# Substitutions in a nanobody against a Bacteroidota tyrosine recombinase domain protein

A leucine projects from a helix at the heart of this site, part of a hydrophobic patch bordered by charged side chains. It belongs to our target, a Tyr recombinase domain-containing protein from Bacteroidota, and the binder is a nanobody.

Target sequence: MNIELIHRPKRYNPLPQVLSACEVTQIINVLENIKHKCMLSLIYSAGLRRSELLHMKIKDIDSQRMQLRILHSKGRKDRITPLSETALKLLRQYYLKYKPKDYLFEGQQGEQYSERSLALVLKNACLKAGIKKKVNLHMLRHSYATHLLEGGTDLRYIQELLGHKSSRTTEIYTHVSQKAINKIISPLDKLSIKIKGNEKI

Starting nanobody: QLQLVESGGGLVQAGGSLRLSCTASGSPLAMGWFRQGPGKEREFVAYITGRSGITYYADSVKGRFTISRDNAKNTLYLQMNSLKSEDTAVYYCAAWYFEGDDFYEVWGKGTRVTVSS

Predicted structure:
Amino acid sequence: MNIELIHRPKRYNPLPQVLSACEVTQIINVLENIKHKCMLSLIYSAGLRRSELLHMKIKDIDSQRMQLRILHSKGRKDRITPLSETALKLLRQYYLKYKPKDYLFEGQQGEQYSERSLALVLKNACLKAGIKKKVNLHMLRHSYATHLLEGGTDLRYIQELLGHKSSRTTEIYTHVSQKAINKIISPLDKLSIKIKGNEKI
Amino acid sequence: QLQLVESGGGLVQAGGSLRLSCTASGSPLAMGWFRQGPGKEREFVAYITGRSGITYYADSVKGRFTISRDNAKNTLYLQMNSLKSEDTAVYYCAAWYFEGDDFYEVWGKGTRVTVSS
Repeated sequence: MNIELIHRPKRYNPLPQVLSACEVTQIINVLENIKHKCMLSLIYSAGLRRSELLHMKIKDIDSQRMQLRILHSKGRKDRITPLSETALKLLRQYYLKYKPKDYLFEGQQGEQYSERSLALVLKNACLKAGIKKKVNLHMLRHSYATHLLEGGTDLRYIQELLGHKSSRTTEIYTHVSQKAINKIISPLDKLSIKIKGNEKI
Repeated sequence: QLQLVESGGGLVQAGGSLRLSCTASGSPLAMGWFRQGPGKEREFVAYITGRSGITYYADSVKGRFTISRDNAKNTLYLQMNSLKSEDTAVYYCAAWYFEGDDFYEVWGKGTRVTVSS
């Protein structure tokens, strides 16, 4: 009686679709609006969930410590991840142009930027970049994790960076220090992102 | 819900070899081996990425251990050569998945490796 009695295994399970580094670069680089470029870059740079990006506030960016504070993670406590150097450069250009007051990314009336608008930014970027496969915001987060794995980042750190969901897993706990987390290089910093704005006005 | 089953553990003399295996379901992003020796914390041994097949090893096992994967059988292997007494541990298979927004791991129950002098 060694049968998986109720188990309905996925006998043919293709790997989840992720974006290559080249595809991420193309998607980000077609964006001329610095706000849109920052939003997609920040999601990929830190593996943010859509809600985490949209709730982010200016005070959550710590350029002195090069840290990003991510609040109200789904089913998790707050977490701190490294701030990408590339993301910071883009955010400084964004801040100079848009001067947000509270939410990092504002809608037209100063409110939180909408989920629908963010989805359209990605859709339009993919169309402009000629990306034929269907792309959604979850794929940016998946690509972040995959690119870290392929670059040799310890899986324990990847779990901490993503804010892992403990309710479904047997805990493998080791001491994963914030100091060690802070040294991890964002995969965004390995891409050739166009950073020059047209801020000469 | 998902389970990993390890096999291949046992008693072996120093300098000998063993091959561990682990079968997973689904399409994990990565699979790997960890071990826990007597009185020690669980430590990383090796992992392999799912699509690209890129491998990573702890310094303590480089050149002696080889991780590999048979995608058709969805099976992970660890070939352990030139075994030392400090390799004595319970070896755990692990797999990492993305589903939607969730990144999570699944662990085996472990297989014991004992290296005698």

All structures and binding effects here are computed rather than measured. Numbering runs sequentially along each chain and follows no antibody scheme.

That leucine is target Leu149, which starts out covered by binder Leu29, Tyr47 and Thr49. The patch continues through target Leu155 and Leu162, while the nanobody's CDR3 loop also reaches target Arg49 and His138. Each round alters the template, meaning the best design so far.

## Round 1: Ala30Val

Binder Ala30 only grazes target Leu149 and Leu155. Where Ala30Val is made, predicted affinity climbs, and the variant becomes the template. Valine rests against both leucines, so its extra methyl groups probably fill space that alanine leaves empty. Elsewhere, binder Asp102 gains a salt bridge to target Arg49.

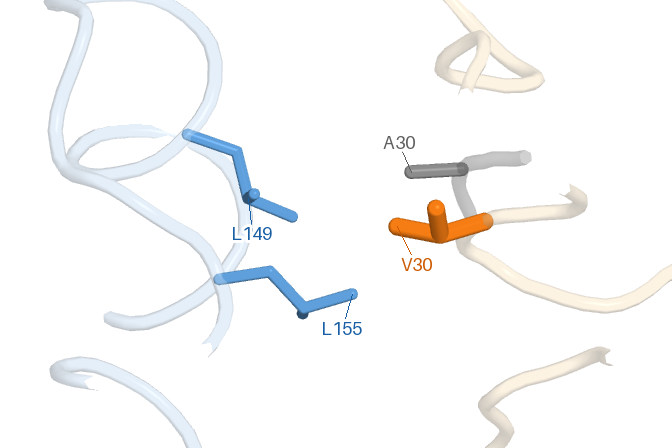
Ala30Val, with the old side chain in gray, the new one in orange, and target Leu149 and Leu155 in blue. In every panel, a dashed line is a polar contact in that particular model; the discussion ignores those that don't recur across predictions.

## Round 2: Tyr104Glu

Binder Tyr104, in CDR3, has no lasting contact with the target. The Tyr104Glu variant is predicted to engage the target more strongly than the template does, and it is carried forward. Glutamate finds no stable partner either, so direct contacts do not explain the gain. A negative charge may simply suit this basic target.

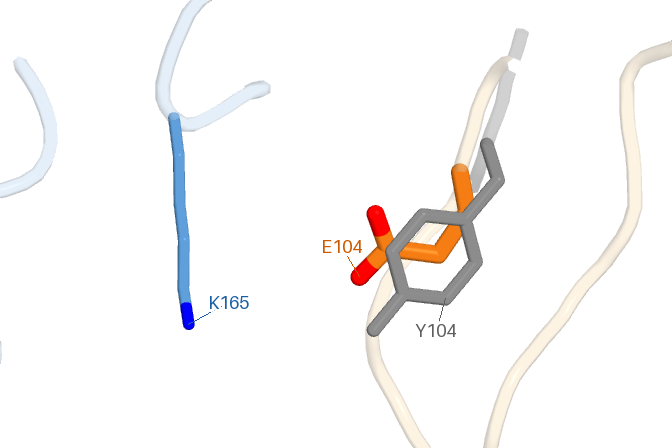
Tyr104Glu, shown with target Lys165.

## Round 3: Val30Tyr

Binder Val30 sits against target Leu149 and Leu155. Val30Tyr likely makes a far poorer binder than the template, so valine stays. The tyrosine still meets both leucines and adds hydrogen bonds to target Ala145 and Thr146. However, binder Leu29 leaves target Leu149, and binder Arg51 loses its salt bridge to target Glu150. The ring seems too bulky to fit without disturbing its neighbours.

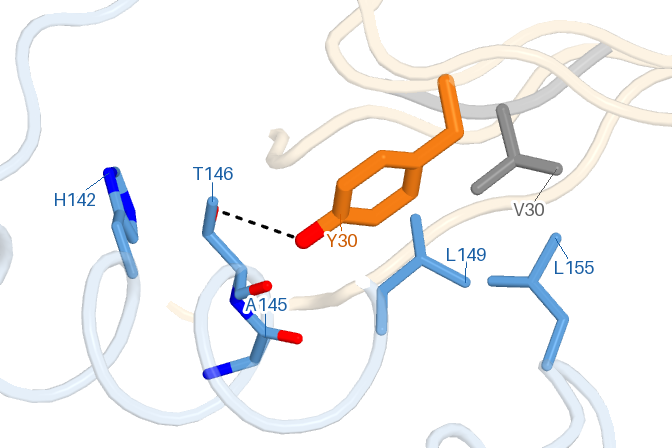
Val30Tyr among target His142, Ala145, Thr146, Leu149 and Leu155.

## Round 4: Tyr47Glu

Binder Tyr47 lies against target Leu155 and hydrogen-bonds to its backbone. With Tyr47Glu, modelled affinity drops, and the template is unchanged. Glutamate hardly reaches that leucine, and the hydrogen bond is gone. A carboxylate is presumably a poor replacement for a ring that both covers a hydrophobic surface and presents a hydroxyl.

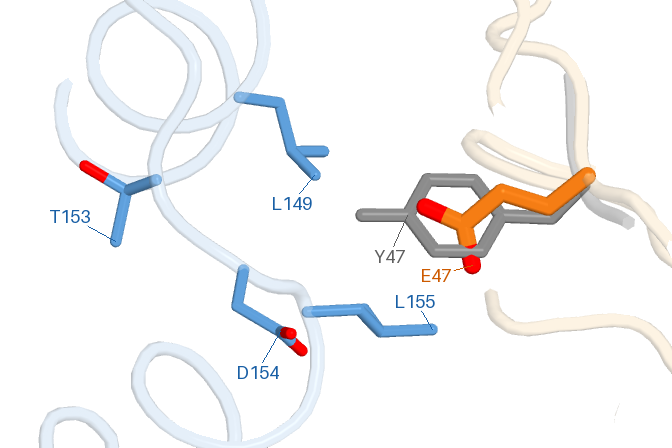
Tyr47Glu beside target Leu149, Thr153, Asp154 and Leu155.

## Round 5: Tyr47Gly/Phe98Leu

Binder Tyr47 holds target Leu155, while binder Phe98 contacts target His142, Ala145 and Leu162. The Tyr47Gly/Phe98Leu variant is expected to engage the target far less strongly than the template, and it is dropped. The nanobody cannot be placed reliably, so there are no new contacts to read. Removing both rings plausibly strips away much of the packing, but this round cannot divide the blame.

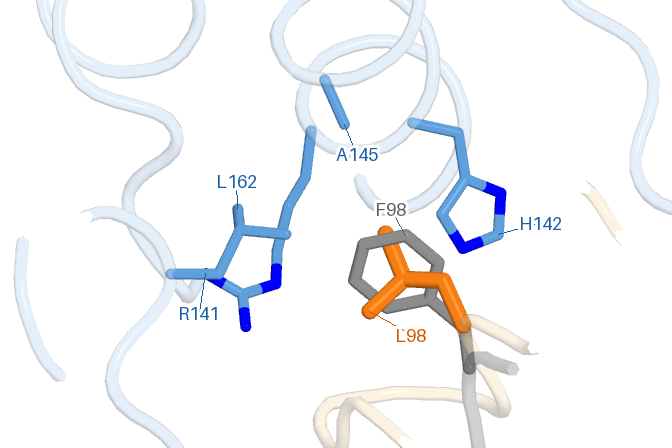
The Phe98Leu substitution of this pair, with target Arg141, His142, Ala145 and Leu162.

## Round 6: Phe103His

Binder Phe103 lies across target Leu155, Gln159 and Leu162. Phe103His likely gives a poorer binder than the template and is not kept. Histidine retains the latter two contacts and bonds to the backbone of target Gly163, but it loses Leu155 and the nanobody shifts. A smaller, more polar ring probably matches these leucines less well.

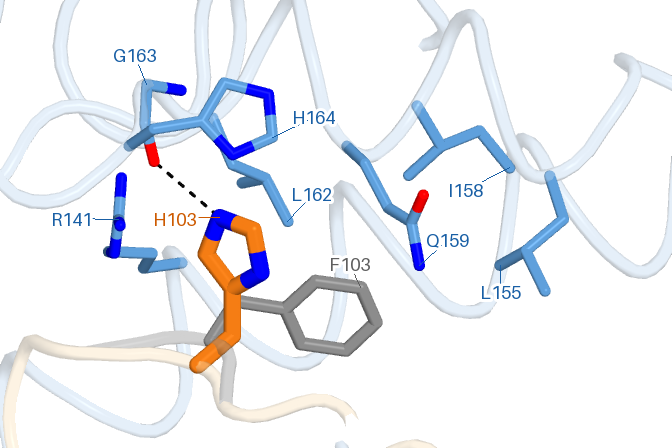
Phe103His with target residues including Leu155, Gln159, Leu162 and Gly163.

## Round 7: Gly26Asp

Binder Gly26 just brushes Asn13, in a loop near the target's N-terminus. Where Gly26Asp is made, computed affinity is essentially preserved, and the template keeps glycine. Aspartate makes the same glancing contact, which suggests that this position is too peripheral for the charge to matter.

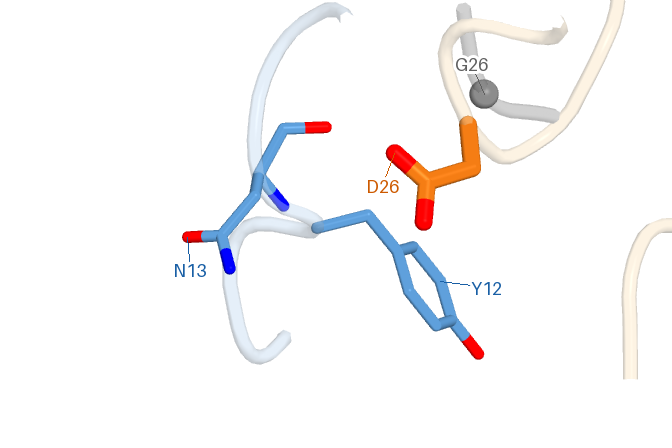
Gly26Asp near target Tyr12 and Asn13.

## Round 8: Gly50Met/Ser52Lys

In the binder's CDR2, Gly50 has no persistent target contact, while Ser52 touches and hydrogen-bonds to target Glu150. The Gly50Met/Ser52Lys variant is predicted to bind more strongly than the template, and both substitutions are carried forward. Methionine lightly touches target Leu15, and lysine lies against Glu150 without the hydrogen bond. Charge attraction or a little hydrophobic cover may help, but the contacts offer no clear explanation, and neither substitution can take the credit alone.

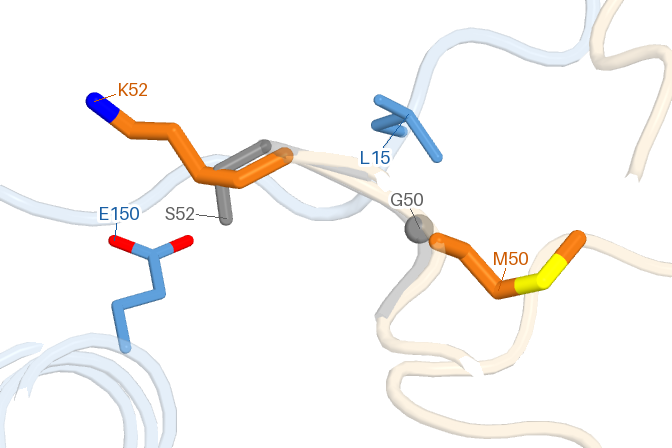
Gly50Met/Ser52Lys with target Leu15 and Glu150.

## Round 9: Phe98Leu

Binder Phe98, set against target His142, Ala145 and Leu162, now changes by itself. Phe98Leu likely yields a far poorer binder than the template, so phenylalanine stays. Leucine touches target Arg141, His142 and Leu162 but misses Ala145, and the backbone of binder Gly100 loses its hydrogen bond to target His142. The full ring appears necessary to fill the space over the small alanine and seat the adjoining loop.

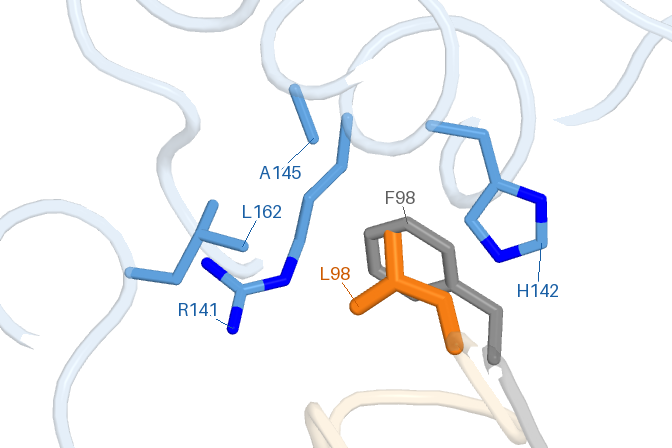
Phe98Leu among target Arg141, His142, Ala145 and Leu162.

## Round 10: Arg51Asn

Binder Arg51 runs along target Val18 and Thr146 and forms a salt bridge with Glu150. With Arg51Asn, predicted affinity slips, and the template stands. Asparagine keeps the same partners but offers the glutamate only a neutral hydrogen bond, while binder Leu29 loses its packing. The missing charge pair is a likely cause.

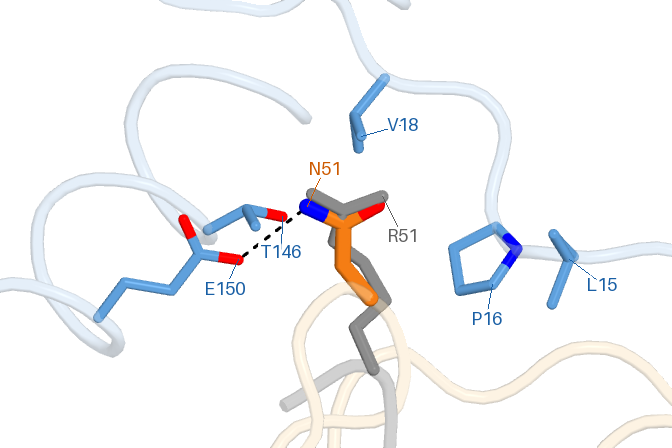
Arg51Asn with target Leu15, Pro16, Val18, Thr146 and Glu150.

## Round 11: Leu29Ile

Binder Leu29 covers target Thr146 and Leu149. The Leu29Ile variant is modelled as engaging the target less strongly than the template, and it is set aside. Isoleucine contacts target Pro16 instead, and binder Thr49 also comes off target Leu149. The two isomers are the same size, so branching closer to the backbone probably steers the side chain away from the helix.

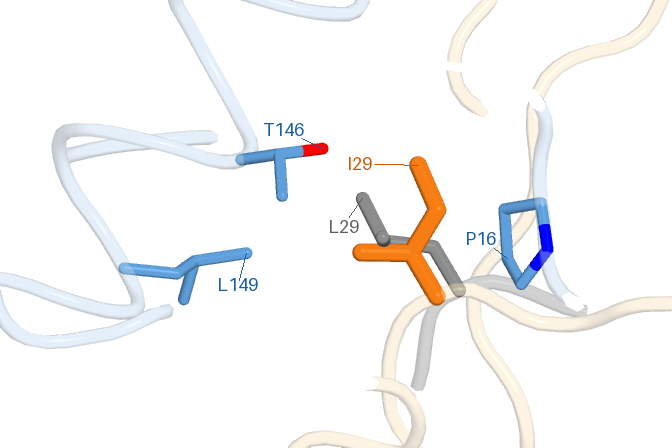
Leu29Ile beside target Pro16, Thr146 and Leu149.

## Round 12: Phe103Ile

In the current template, binder Phe103 spans target Leu155, Ile158, Gln159 and Leu162. Phe103Ile is likely a poorer binder and is not adopted. Of those partners isoleucine keeps only Leu162, adding packing and a backbone hydrogen bond with target His164. Binder Glu105 also loses its bond to target Gln159. Hydrophobicity alone seems unable to replace the reach of the ring.

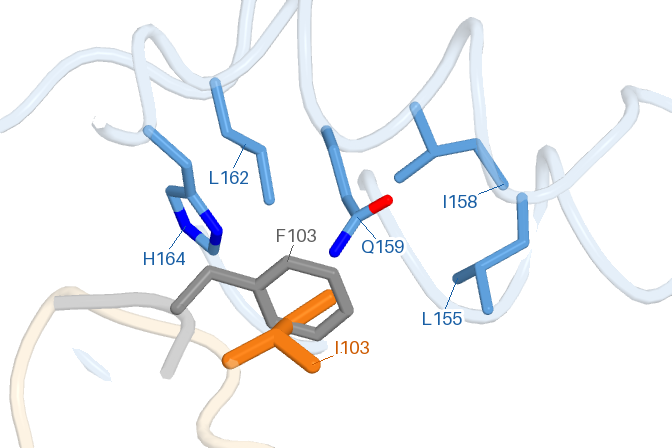
Phe103Ile with target Leu155, Ile158, Gln159, Leu162 and His164.

## Round 13: Ile54Arg/Phe103Leu

Binder Ile54 leans on target Glu150, and binder Phe103 covers the target helix from Leu155 to Leu162. Where Ile54Arg/Phe103Leu is made, expected affinity falls, so neither substitution is kept. Arginine touches target Gly152 instead, leucine holds only Leu162, and binder Glu105 again loses target Gln159. The smaller footprint at 103 echoes the previous round, although the arginine may also contribute.

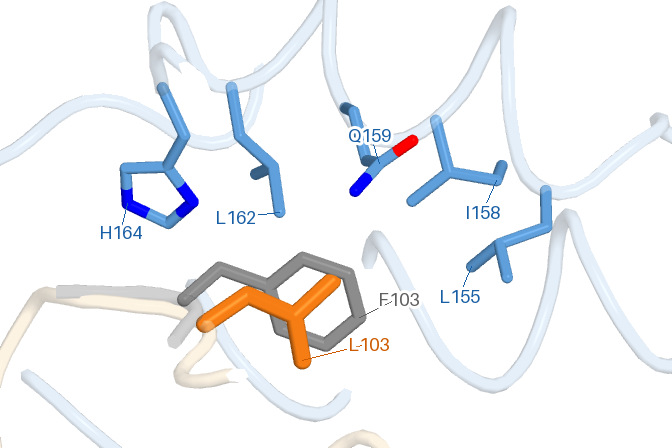
The Phe103Leu substitution of this pair, with target Leu155, Ile158, Gln159, Leu162 and His164.

## Round 14: Asp101Leu

Binder Asp101 sits against target Arg49 and His138, hydrogen-bonding to the histidine and, through its own backbone, to target Arg141. The Asp101Leu variant is predicted to bind less strongly than the template, which keeps aspartate. Leucine preserves the packing and the backbone bond but cannot bond to His138. The cost plausibly comes from placing a nonpolar group among polar ones.

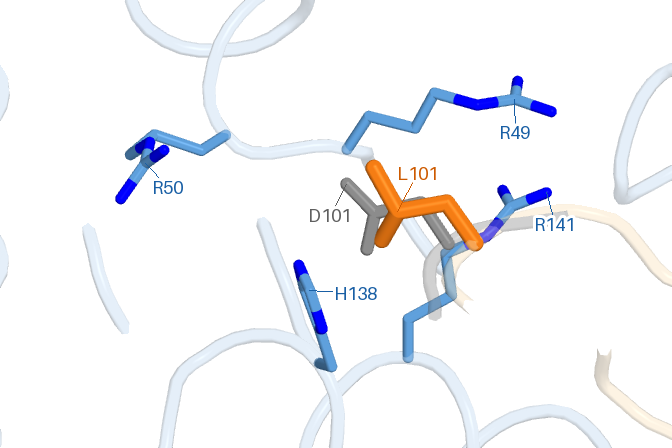
Asp101Leu among target Arg49, Arg50, His138 and Arg141.

## Round 15: Asp101Gln

The same binder aspartate, with its hydrogen bond to target His138, now becomes glutamine. Asp101Gln is likely on par with the template and does not replace it. Glutamine also gives up the histidine bond, but it makes another to the backbone of target Arg50 and keeps the remaining contacts. Taken with the leucine result, this suggests that hydrogen bonding matters more here than negative charge.

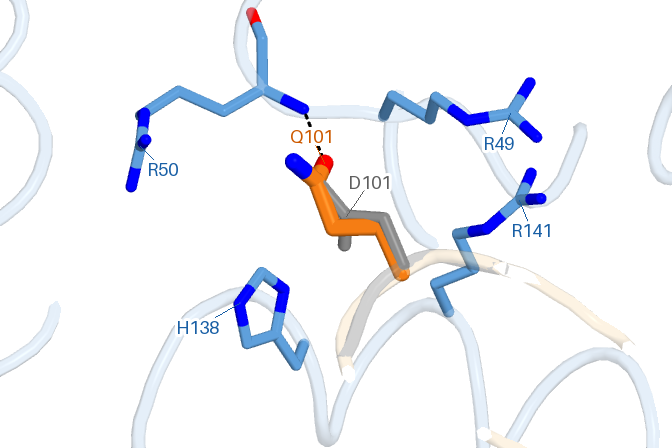
Asp101Gln among target Arg49, Arg50, His138 and Arg141.

## Round 16: Ser27Met

Binder Ser27 hydrogen-bonds to the backbone of target Asn13 and Pro14 and touches Leu15. With Ser27Met, computed affinity holds roughly steady, and serine stays. Methionine lies against target Pro14 and Pro16, apparently trading hydrogen bonds for hydrophobic contact of similar worth.

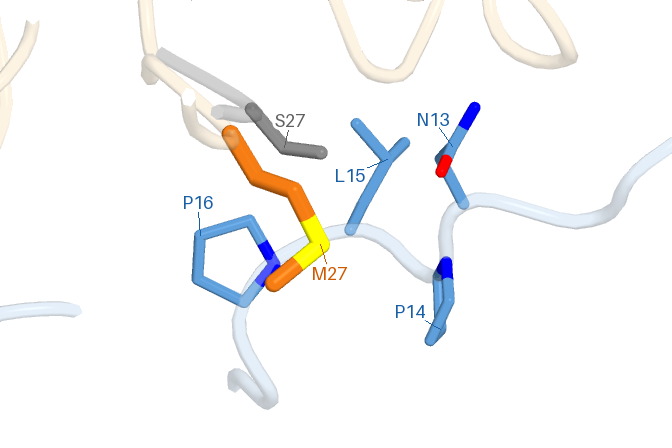
Ser27Met along target Asn13, Pro14, Leu15 and Pro16.

## Round 17: Arg51Val/Lys52Ser

Binder Arg51 pairs with target Glu150 and touches Val18 and Thr146, while binder Lys52 rests on the same glutamate. The Arg51Val/Lys52Ser variant is expected to engage the target less strongly than the template, and it is dropped. Valine contacts target Pro16, Val18 and Thr146, and serine regains its hydrogen bond to Glu150, but the salt bridge is gone. Losing positive charge here would fit the Arg51Asn result, though the two substitutions are not separated.

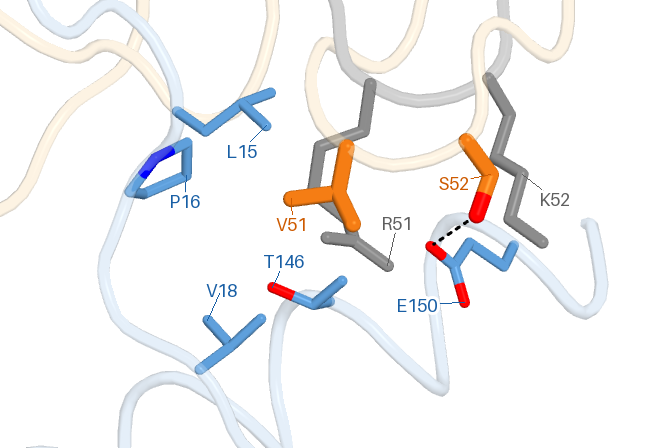
Arg51Val/Lys52Ser with target Leu15, Pro16, Val18, Thr146 and Glu150.

## The final design: Ala30Val/Gly50Met/Ser52Lys/Tyr104Glu

The best design overall is the template established in round 8. It is predicted to bind far better than the starting nanobody, and its interface is modelled with confidence.

Final nanobody: QLQLVESGGGLVQAGGSLRLSCTASGSPLVMGWFRQGPGKEREFVAYITMRKGITYYADSVKGRFTISRDNAKNTLYLQMNSLKSEDTAVYYCAAWYFEGDDFEEVWGKGTRVTVSS

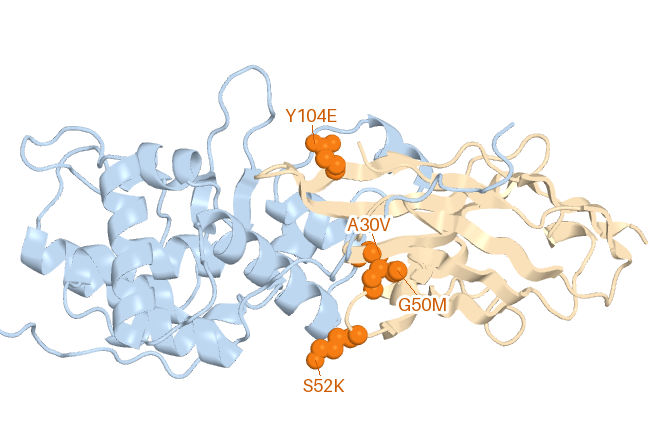
The whole final complex, with the target in pale blue, the binder in pale orange and the side chains that differ from the start as orange spheres.

## What this target wants from a binder

The predictions favor closely fitted hydrophobic cover over the target's helices. Around target Leu149 and Leu155, that means binder Leu29, a compact valine at 30, and Tyr47 with its hydrogen bond to the target backbone. Around target Leu162, it means phenylalanines at binder 98 and 103, the first reaching target Ala145 and the second extending to target Leu155.

At the polar border, they favor binder Arg51 paired with target Glu150, and a hydrogen-bonding side chain, aspartate or glutamine, at binder 101. Binder Glu104 and the Met50/Lys52 pair are also preferred, for less certain reasons. Binder positions 26 and 27 each tolerate the one alternative tried.

The changes to avoid in the binder are a bulky ring at 30, isoleucine at 29, glutamate at 47, smaller replacements for either phenylalanine, loss of the charge at 51 and a nonpolar side chain at 101. In these models, a new hydrogen bond does not make up for disturbed packing on the central leucines.